Designing a minibinder against very short patch repair endonuclease

The target is very short patch repair endonuclease: MKSKHGFETSRERSQLMRKIRSKDTGPEKALRKLLWNAGIRYRKNVKKLPGSPDLVIQKHRVAIFIDGEFWHGHNWEDKKQKLKTNKEYWIPKIEKNIVRDQATNHKLEYLGYKVLRFWQHEIEQNPAMCYLKVMQAIEK

The starting binder is: DFRKLLRLAARAATAIQDDDDPEAQRIYKKLLKALARYARHGPNPSTYREIRRAVDEYRRYVRRRRRR

The two are predicted to dock like this:
């Protein structure tokens, strides 16, 4: 009874400080809360690794990207056809990003990382499923 | 302890996510629902109890199948 109070109180303080610092802004917040409260240590915005993963679980070599749908080409073939403004600017940029994402995954895998990519919308709608996928990667 | 419970819930869900047994699928959905509510509302007695109940259902299910 009393021994658990110490851990939970410390965790509550850590969570409060994260809220104050981060101004959590969306789908990433729910995934980070699940991971943090499950005792999974991660680093944010790790620029030293290929592609600058949004989250890295160093102990288990798991790299996590949280991709915006437009910038990383979610349903790109359909969206390319429907893109109405600044096509000459956007199409080359988005297609380069799609190719770069694939190359980044291969580079990280070569370095021994397991790579997970989640769409922002995917995390917002299904944070429990994203958490499950991360935990499965850790258990491997 | 939420840490251990969250990890157990993930292991339970993983173990039965591809199980065609309707009872296993019902328990799987309960585990995901409990985790989703935890993600939304954070740690509190209600979210703890919901995850714990789902994990306990998983444990009872596994014990019943092993006895057969």
């Amino acid at each position: 009874m009393k021994s658990k109070h110490g851990f939970e109180t410390s965790r509550e303080r850590s969570q409060l400080m994260r809220k104050i610092r981060s101004k959590d802004t969306g789908p990433e917040k729910a995934l980070r809360k699940l991971l943090w409260n499950a005792g999974i240590r991660y680093r944010k915005n790790v620029k030293k690794l290929p592609g600058s993963p949004d989250l890295v679980i160093q102990k288990h070599r798991v790299a996590i990207f949280i991709d915006g749908e437009f910038w990383h080409g979610h349903n790109w073939e359909d969206k390319k056809q429907k893109l109405k403004t600044n096509k000459e600017y956007w199409i080359p940029k988005i297609e380069k990003n799609i190719v770069r994402d694939q190359a980044t995954n291969h580079k990280l895998e070569y370095l021994g990382y397991k790579v997970l990519r989640f769409w922002q919308h995917e995390i917002e709608q299904n944070p429990a499923m994203c958490y499950l996928k991360v935990m499965q990667a850790i258990e491997k | 302890d939420f840490r251990k419970l969250l990890r157990l819930a993930a292991r339970a869900a993983t173990a039965i996510q591809d199980d065609d047994d309707p009872e296993a699928q019902r328990i799987y959905k309960k585990l995901l629902k409990a985790l989703a509510r935890y993600a939304r509302h954070g740690p509190n007695p209600s979210t703890y109890r919901e995850i714990r109940r789902a994990v306990d259902e998983y444990r009872r299910y596994v014990r019943r199948r092993r006895r057969r």

All structures and outcomes here are computed predictions, and none has been checked by experiment.

1. In the starting binder, Leu32 on helix 2 rests against the target's Ala128. L32Y: keep or toss? Prediction: toss; modelled binding worsens. The variant cannot be placed on the target with confidence, so its contacts are unknown. One plausible reason is that a rigid tyrosine ring is too bulky for a spot that suits leucine.

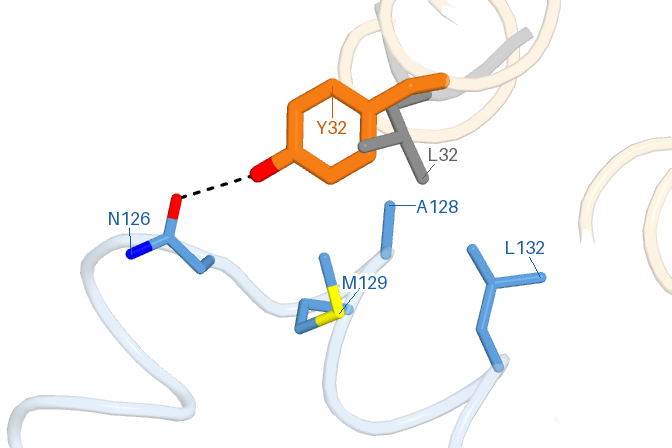
L32Y with the old side chain in gray, the new one in orange, and target residues Asn126, Ala128, Met129 and Leu132 in blue. Throughout, dashed lines are the polar contacts of just the one model drawn; some don't hold up in repeat predictions, and the text doesn't count them.

2. The binder's Arg7, on helix 1, hydrogen-bonds to the target's backbone at Ala38 and Gly39, where a helix ends. Does the R7V variant outperform the starting design? Prediction: no; it is expected to bind far more weakly. No reliable bound arrangement emerges. The end of a helix exposes carbonyl oxygens that suit arginine's long, positively charged side chain, and valine has no way to replace those bonds.

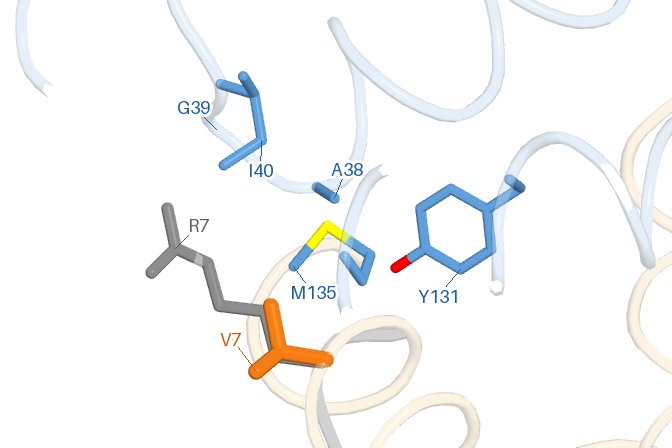
R7V laid onto the earlier design's pose, with target residues Ala38, Gly39, Ile40, Tyr131 and Met135.

3. Next door, the binder's Leu6 lies against the target's Asn37 and Ala38, while its backbone hydrogen-bonds to the target's Tyr131. Is L6I harmful or helpful? Prediction: very harmful, apparently. The binder's position on the target becomes uncertain. Isoleucine matches leucine in size but branches closer to the backbone, which suggests that this site depends on shape as well as hydrophobicity.

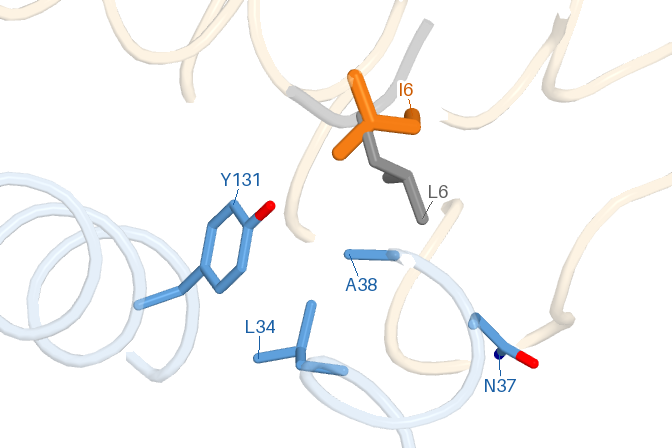
L6I with target residues Leu34, Asn37, Ala38 and Tyr131.

4. Pro43, in the loop after the binder's helix 2, only grazes the target's Asn37. P43K: keep or toss? Prediction: either; computed binding is about the same. Lysine finds no lasting partner, and a new contact between the binder's Tyr38 and the target's Lys33 brings no evident gain. The loop position seems peripheral, and the starting design remains the best so far.

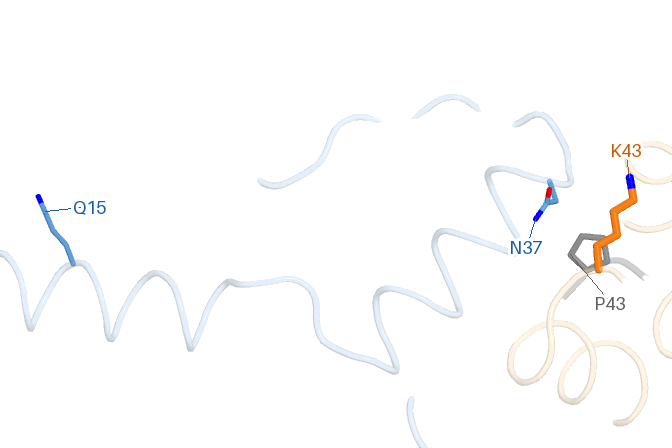
P43K with target residues Gln15 and Asn37.

5. Back on helix 1, R7Y replaces the arginine that bonds to the target's backbone at Ala38 and Gly39. Does this variant outperform the best design so far? Prediction: no; modelled binding falls far short. As with valine, there is no trustworthy complex to inspect. Tyrosine is large and can donate a hydrogen bond, so the site probably needs something more particular, such as arginine's charge and flexible reach.

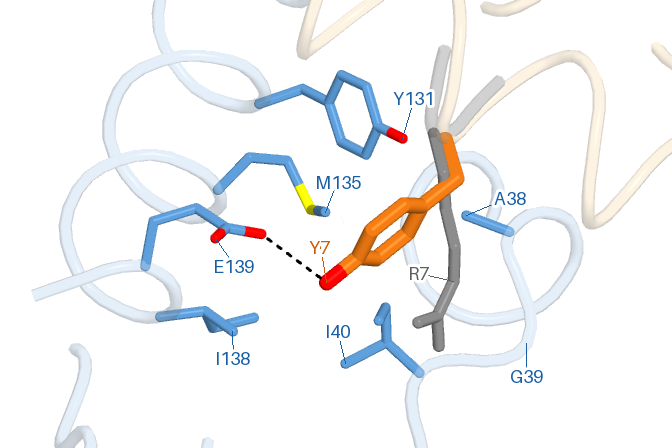
R7Y with target residues including Ala38, Gly39, Ile40, Tyr131 and Met135.

6. The binder's Lys33 on helix 2 and Arg68 at the end of its chain make no steady contact with the target. Is K33A/R68Q harmful or helpful? Prediction: helpful, apparently, and both mutations are carried forward. Neither new residue engages the target, so the contacts do not explain the gain. Alanine may stabilize the helix, or trimming positive charge may help this arginine-rich binder, but neither mutation can be credited alone.

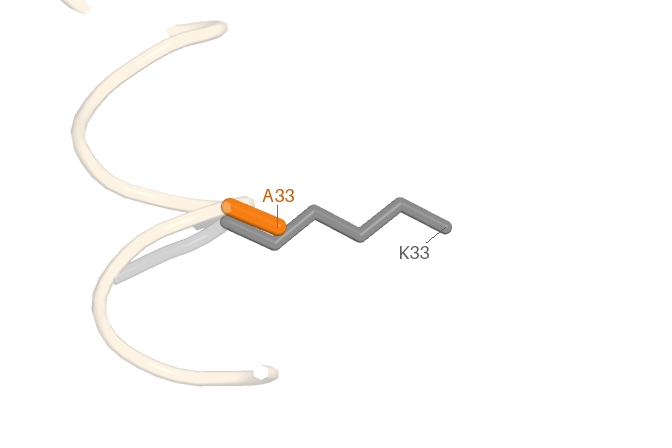
K33A, with no target residue close enough to be drawn.

7. In this new best design, the binder's Leu32 still leans on the target's Ala128. L32V: keep or toss? Prediction: toss; expected binding drops sharply. Val32 touches the target's Met129 instead of Ala128, and the binder's Leu35 picks up the target's Leu132. With both a smaller and a larger replacement faring worse, leucine's length and shape seem well matched to this site. Valine is also less favorable in a helix.

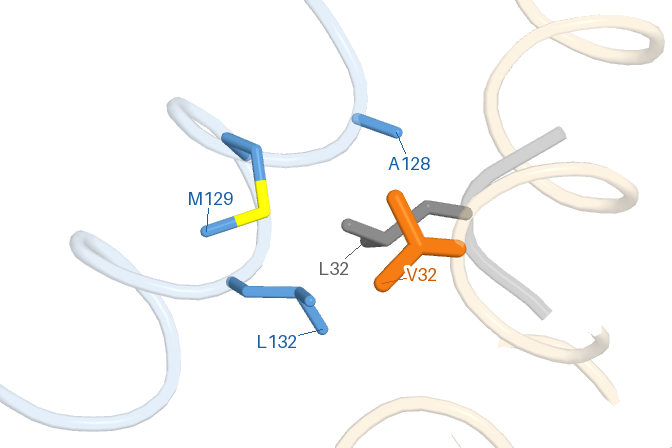
L32V with target residues Ala128, Met129 and Leu132.

8. Tyr58 sits on the binder's helix 3 and has no persistent contact with the target. Does the Y58H variant outperform the best design so far? Prediction: yes; it is modelled to bind better, and the mutation stays. Histidine makes no steady contact either, leaving the improvement without a direct explanation. An effect on how the binder's own helices fit together is one possibility.

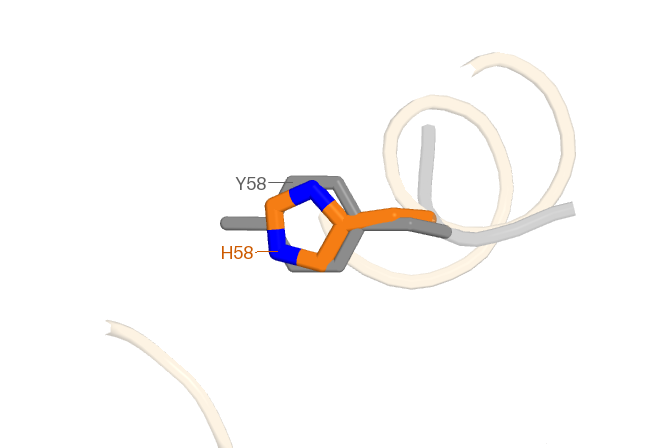
Y58H, with no target residue near enough to appear.

9. Ala36, on the binder's helix 2, makes only glancing contact with the target's Ala128. Is A36N harmful or helpful? Prediction: helpful; computed binding improves, and this becomes the best design so far. Asn36 hydrogen-bonds to the target's Asn126 and to the backbone of Ala128, and nestles against Pro127 and Ala128. A target helix begins here, and the gain probably comes from a short amide meeting its exposed polar groups. The design improves even though the salt bridge from the binder's Arg11 to the target's Glu139 disappears.

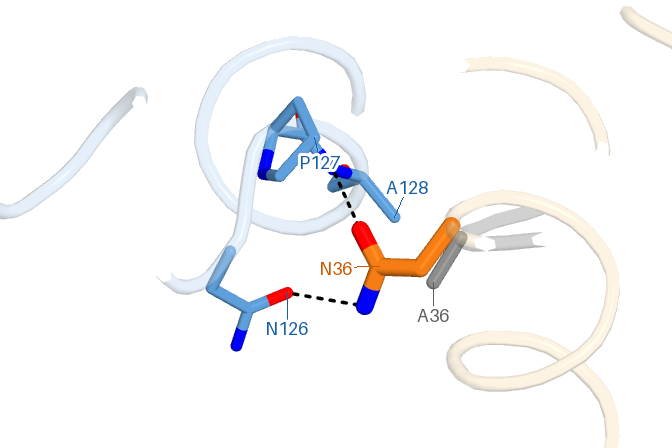
A36N with target residues Asn126, Pro127 and Ala128.

10. Farther along helix 2, the binder's Arg40 now hydrogen-bonds to the backbone of the target's Gln125, while the binder's His41 has no regular target partner. R40A/H41E: keep or toss? Prediction: either; modelled binding is essentially unchanged, and the pair is not adopted. Neither Ala40 nor Glu41 holds a contact with the target. The lost hydrogen bond may be worth little, or one mutation may be offsetting the other.

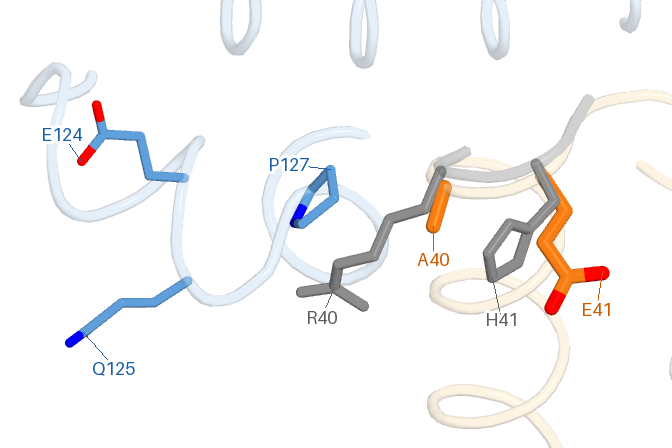
R40A/H41E with target residues Glu124, Gln125 and Pro127.

11. The binder's Leu35, on helix 2, presses against the target's Ala128 and Tyr131. Does the L35N variant outperform the best design so far? Prediction: no; its expected binding is much weaker. Asn35 keeps the contact with Ala128 but loses Tyr131, while the binder's Leu32 gains the target's Met129. The amide that suits the polar surroundings of position 36 is likely a poor substitute where leucine covers an aromatic ring.

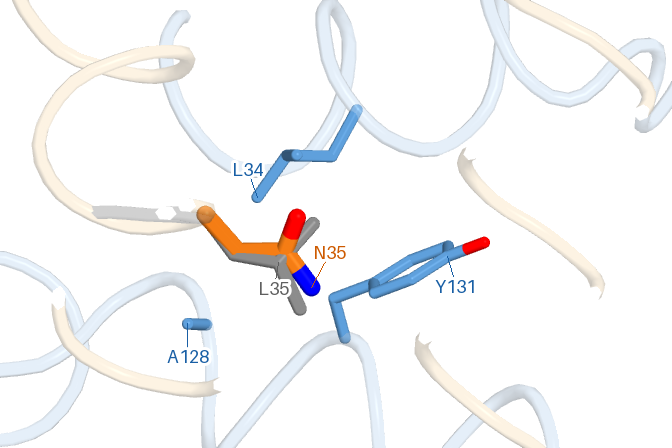
L35N with target residues Leu34, Ala128 and Tyr131.

12. The binder's His41, on helix 2 and without a steady target contact, now changes while Arg40 stays. Is H41E alone harmful or helpful? Prediction: neither, apparently, so histidine is retained. Glu41 again forms no lasting contact. Because this mutation is neutral by itself, it is unlikely to be hiding a cost of R40A in variant 10, and the Arg40 hydrogen bond looks dispensable.

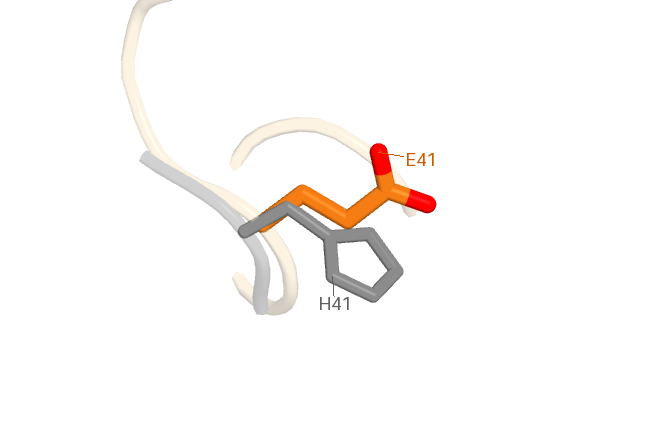
H41E, with no target residue within drawing range.

13. On the binder's helix 1, Thr14 touches and hydrogen-bonds to the target's Gln136. On its helix 2, Tyr28 just brushes the target's Met129 and Leu132. T14I/Y28F: keep or toss? Prediction: either; computed binding is on par, and the best design so far stands. Ile14 gives up the hydrogen bond and lies against the target's Met135 and Gln136. Phe28 settles onto Met129 and Leu132, and the binder's Leu32 also reaches Met129. Added nonpolar contact may balance the lost bond, though the two mutations' effects cannot be separated.

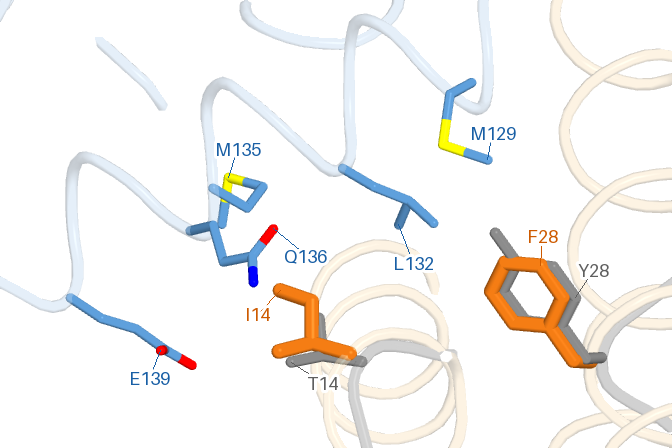
T14I/Y28F with target residues Met129, Leu132, Met135, Gln136 and Glu139.

14. L6S puts a small polar residue in place of the helix 1 leucine that fits against the target's Asn37 and Ala38 and bonds through its backbone to Tyr131. Does this variant outperform the best design so far? Prediction: no; modelled binding is far poorer. Ser6 hydrogen-bonds to Tyr131 but loses the other contacts. The binder's Arg11 regains its salt bridge with the target's Glu139, and the backbone of the binder's Ala39 bonds to the target's Lys33. These polar links apparently cannot replace leucine's fit, in line with the L6I result.

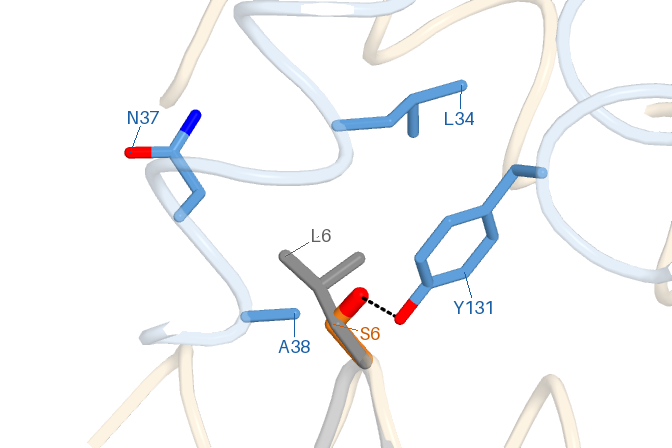
L6S with target residues Leu34, Asn37, Ala38 and Tyr131.

15. Asp56, on the binder's helix 3, has no stable contact with the target. Is the charge reversal D56R harmful or helpful? Prediction: neither, apparently, and it is not carried forward. Arg56 finds no target partner either, which probably explains why both charges are tolerated here.

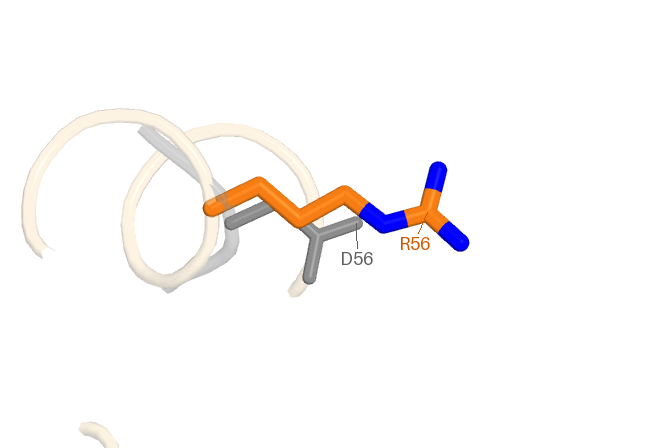
D56R, with no target residue close enough to show.

16. On helix 2, L35Y puts an aromatic ring where the binder's leucine meets the target's Ala128 and Tyr131. Keep or toss? Prediction: toss; expected binding worsens greatly. The variant has no dependable placement on the target. Tyrosine may crowd the site, and together with L35N this suggests a need for a nonpolar side chain of about leucine's size.

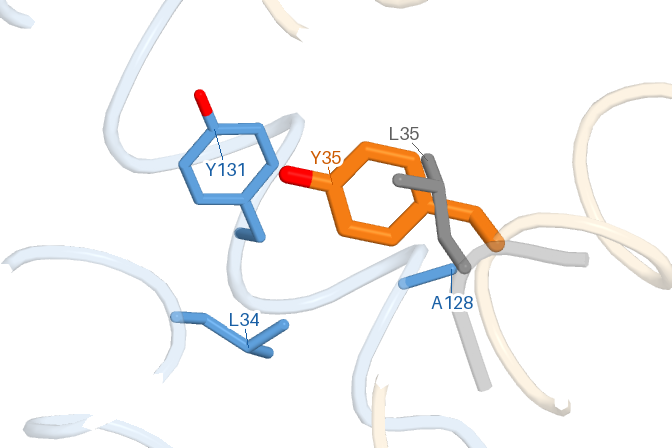
L35Y with target residues Leu34, Ala128 and Tyr131.

The best design overall is variant 9, which carries K33A/A36N/Y58H/R68Q. It is predicted to bind far better than the start, with a confidently modelled interface.

Its sequence is: DFRKLLRLAARAATAIQDDDDPEAQRIYKKLLAALNRYARHGPNPSTYREIRRAVDEHRRYVRRRRRQ

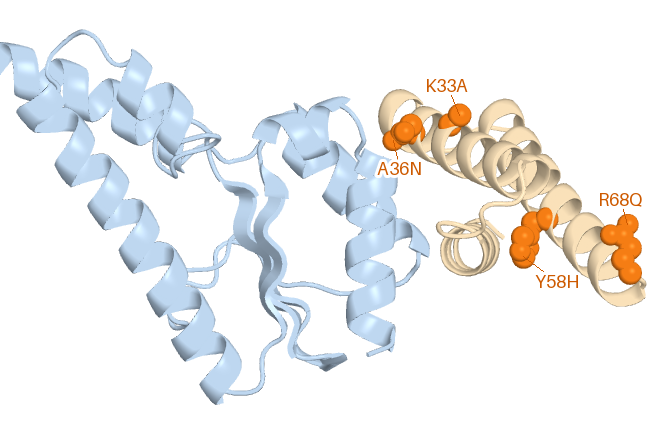
The whole final complex, with the target in pale blue, the binder in pale orange and the side chains that differ from the start as orange spheres.

For this target, the predictions favor a binder that lays two helices across the surface around the target's Ala38, Ala128 and Tyr131. Three binder leucines appear to carry the fit: Leu6 against the target's Asn37 and Ala38, Leu32 against Ala128, and Leu35 against Ala128 and Tyr131. The favored polar side chains meet the target's backbone at the ends of its helices, with the binder's long, charged Arg7 reaching Ala38 and its short Asn36 reaching Ala128, along with neighboring Asn126. The binder's Arg3, Ala10, Ala13, Gln17, Tyr38 and Ala39 also make contact, but no variant tests them.

The predictions are tolerant of the changes tried at binder positions 40, 41, 43 and 56, and of the more hydrophobic pair at 14 and 28. They also favor His58 and the Ala33/Gln68 pair, for reasons the contacts do not reveal. What they advise against is replacing Arg7 with an uncharged residue such as valine or tyrosine, or trading the three leucines for side chains that are aromatic, small and polar, or branched next to the backbone.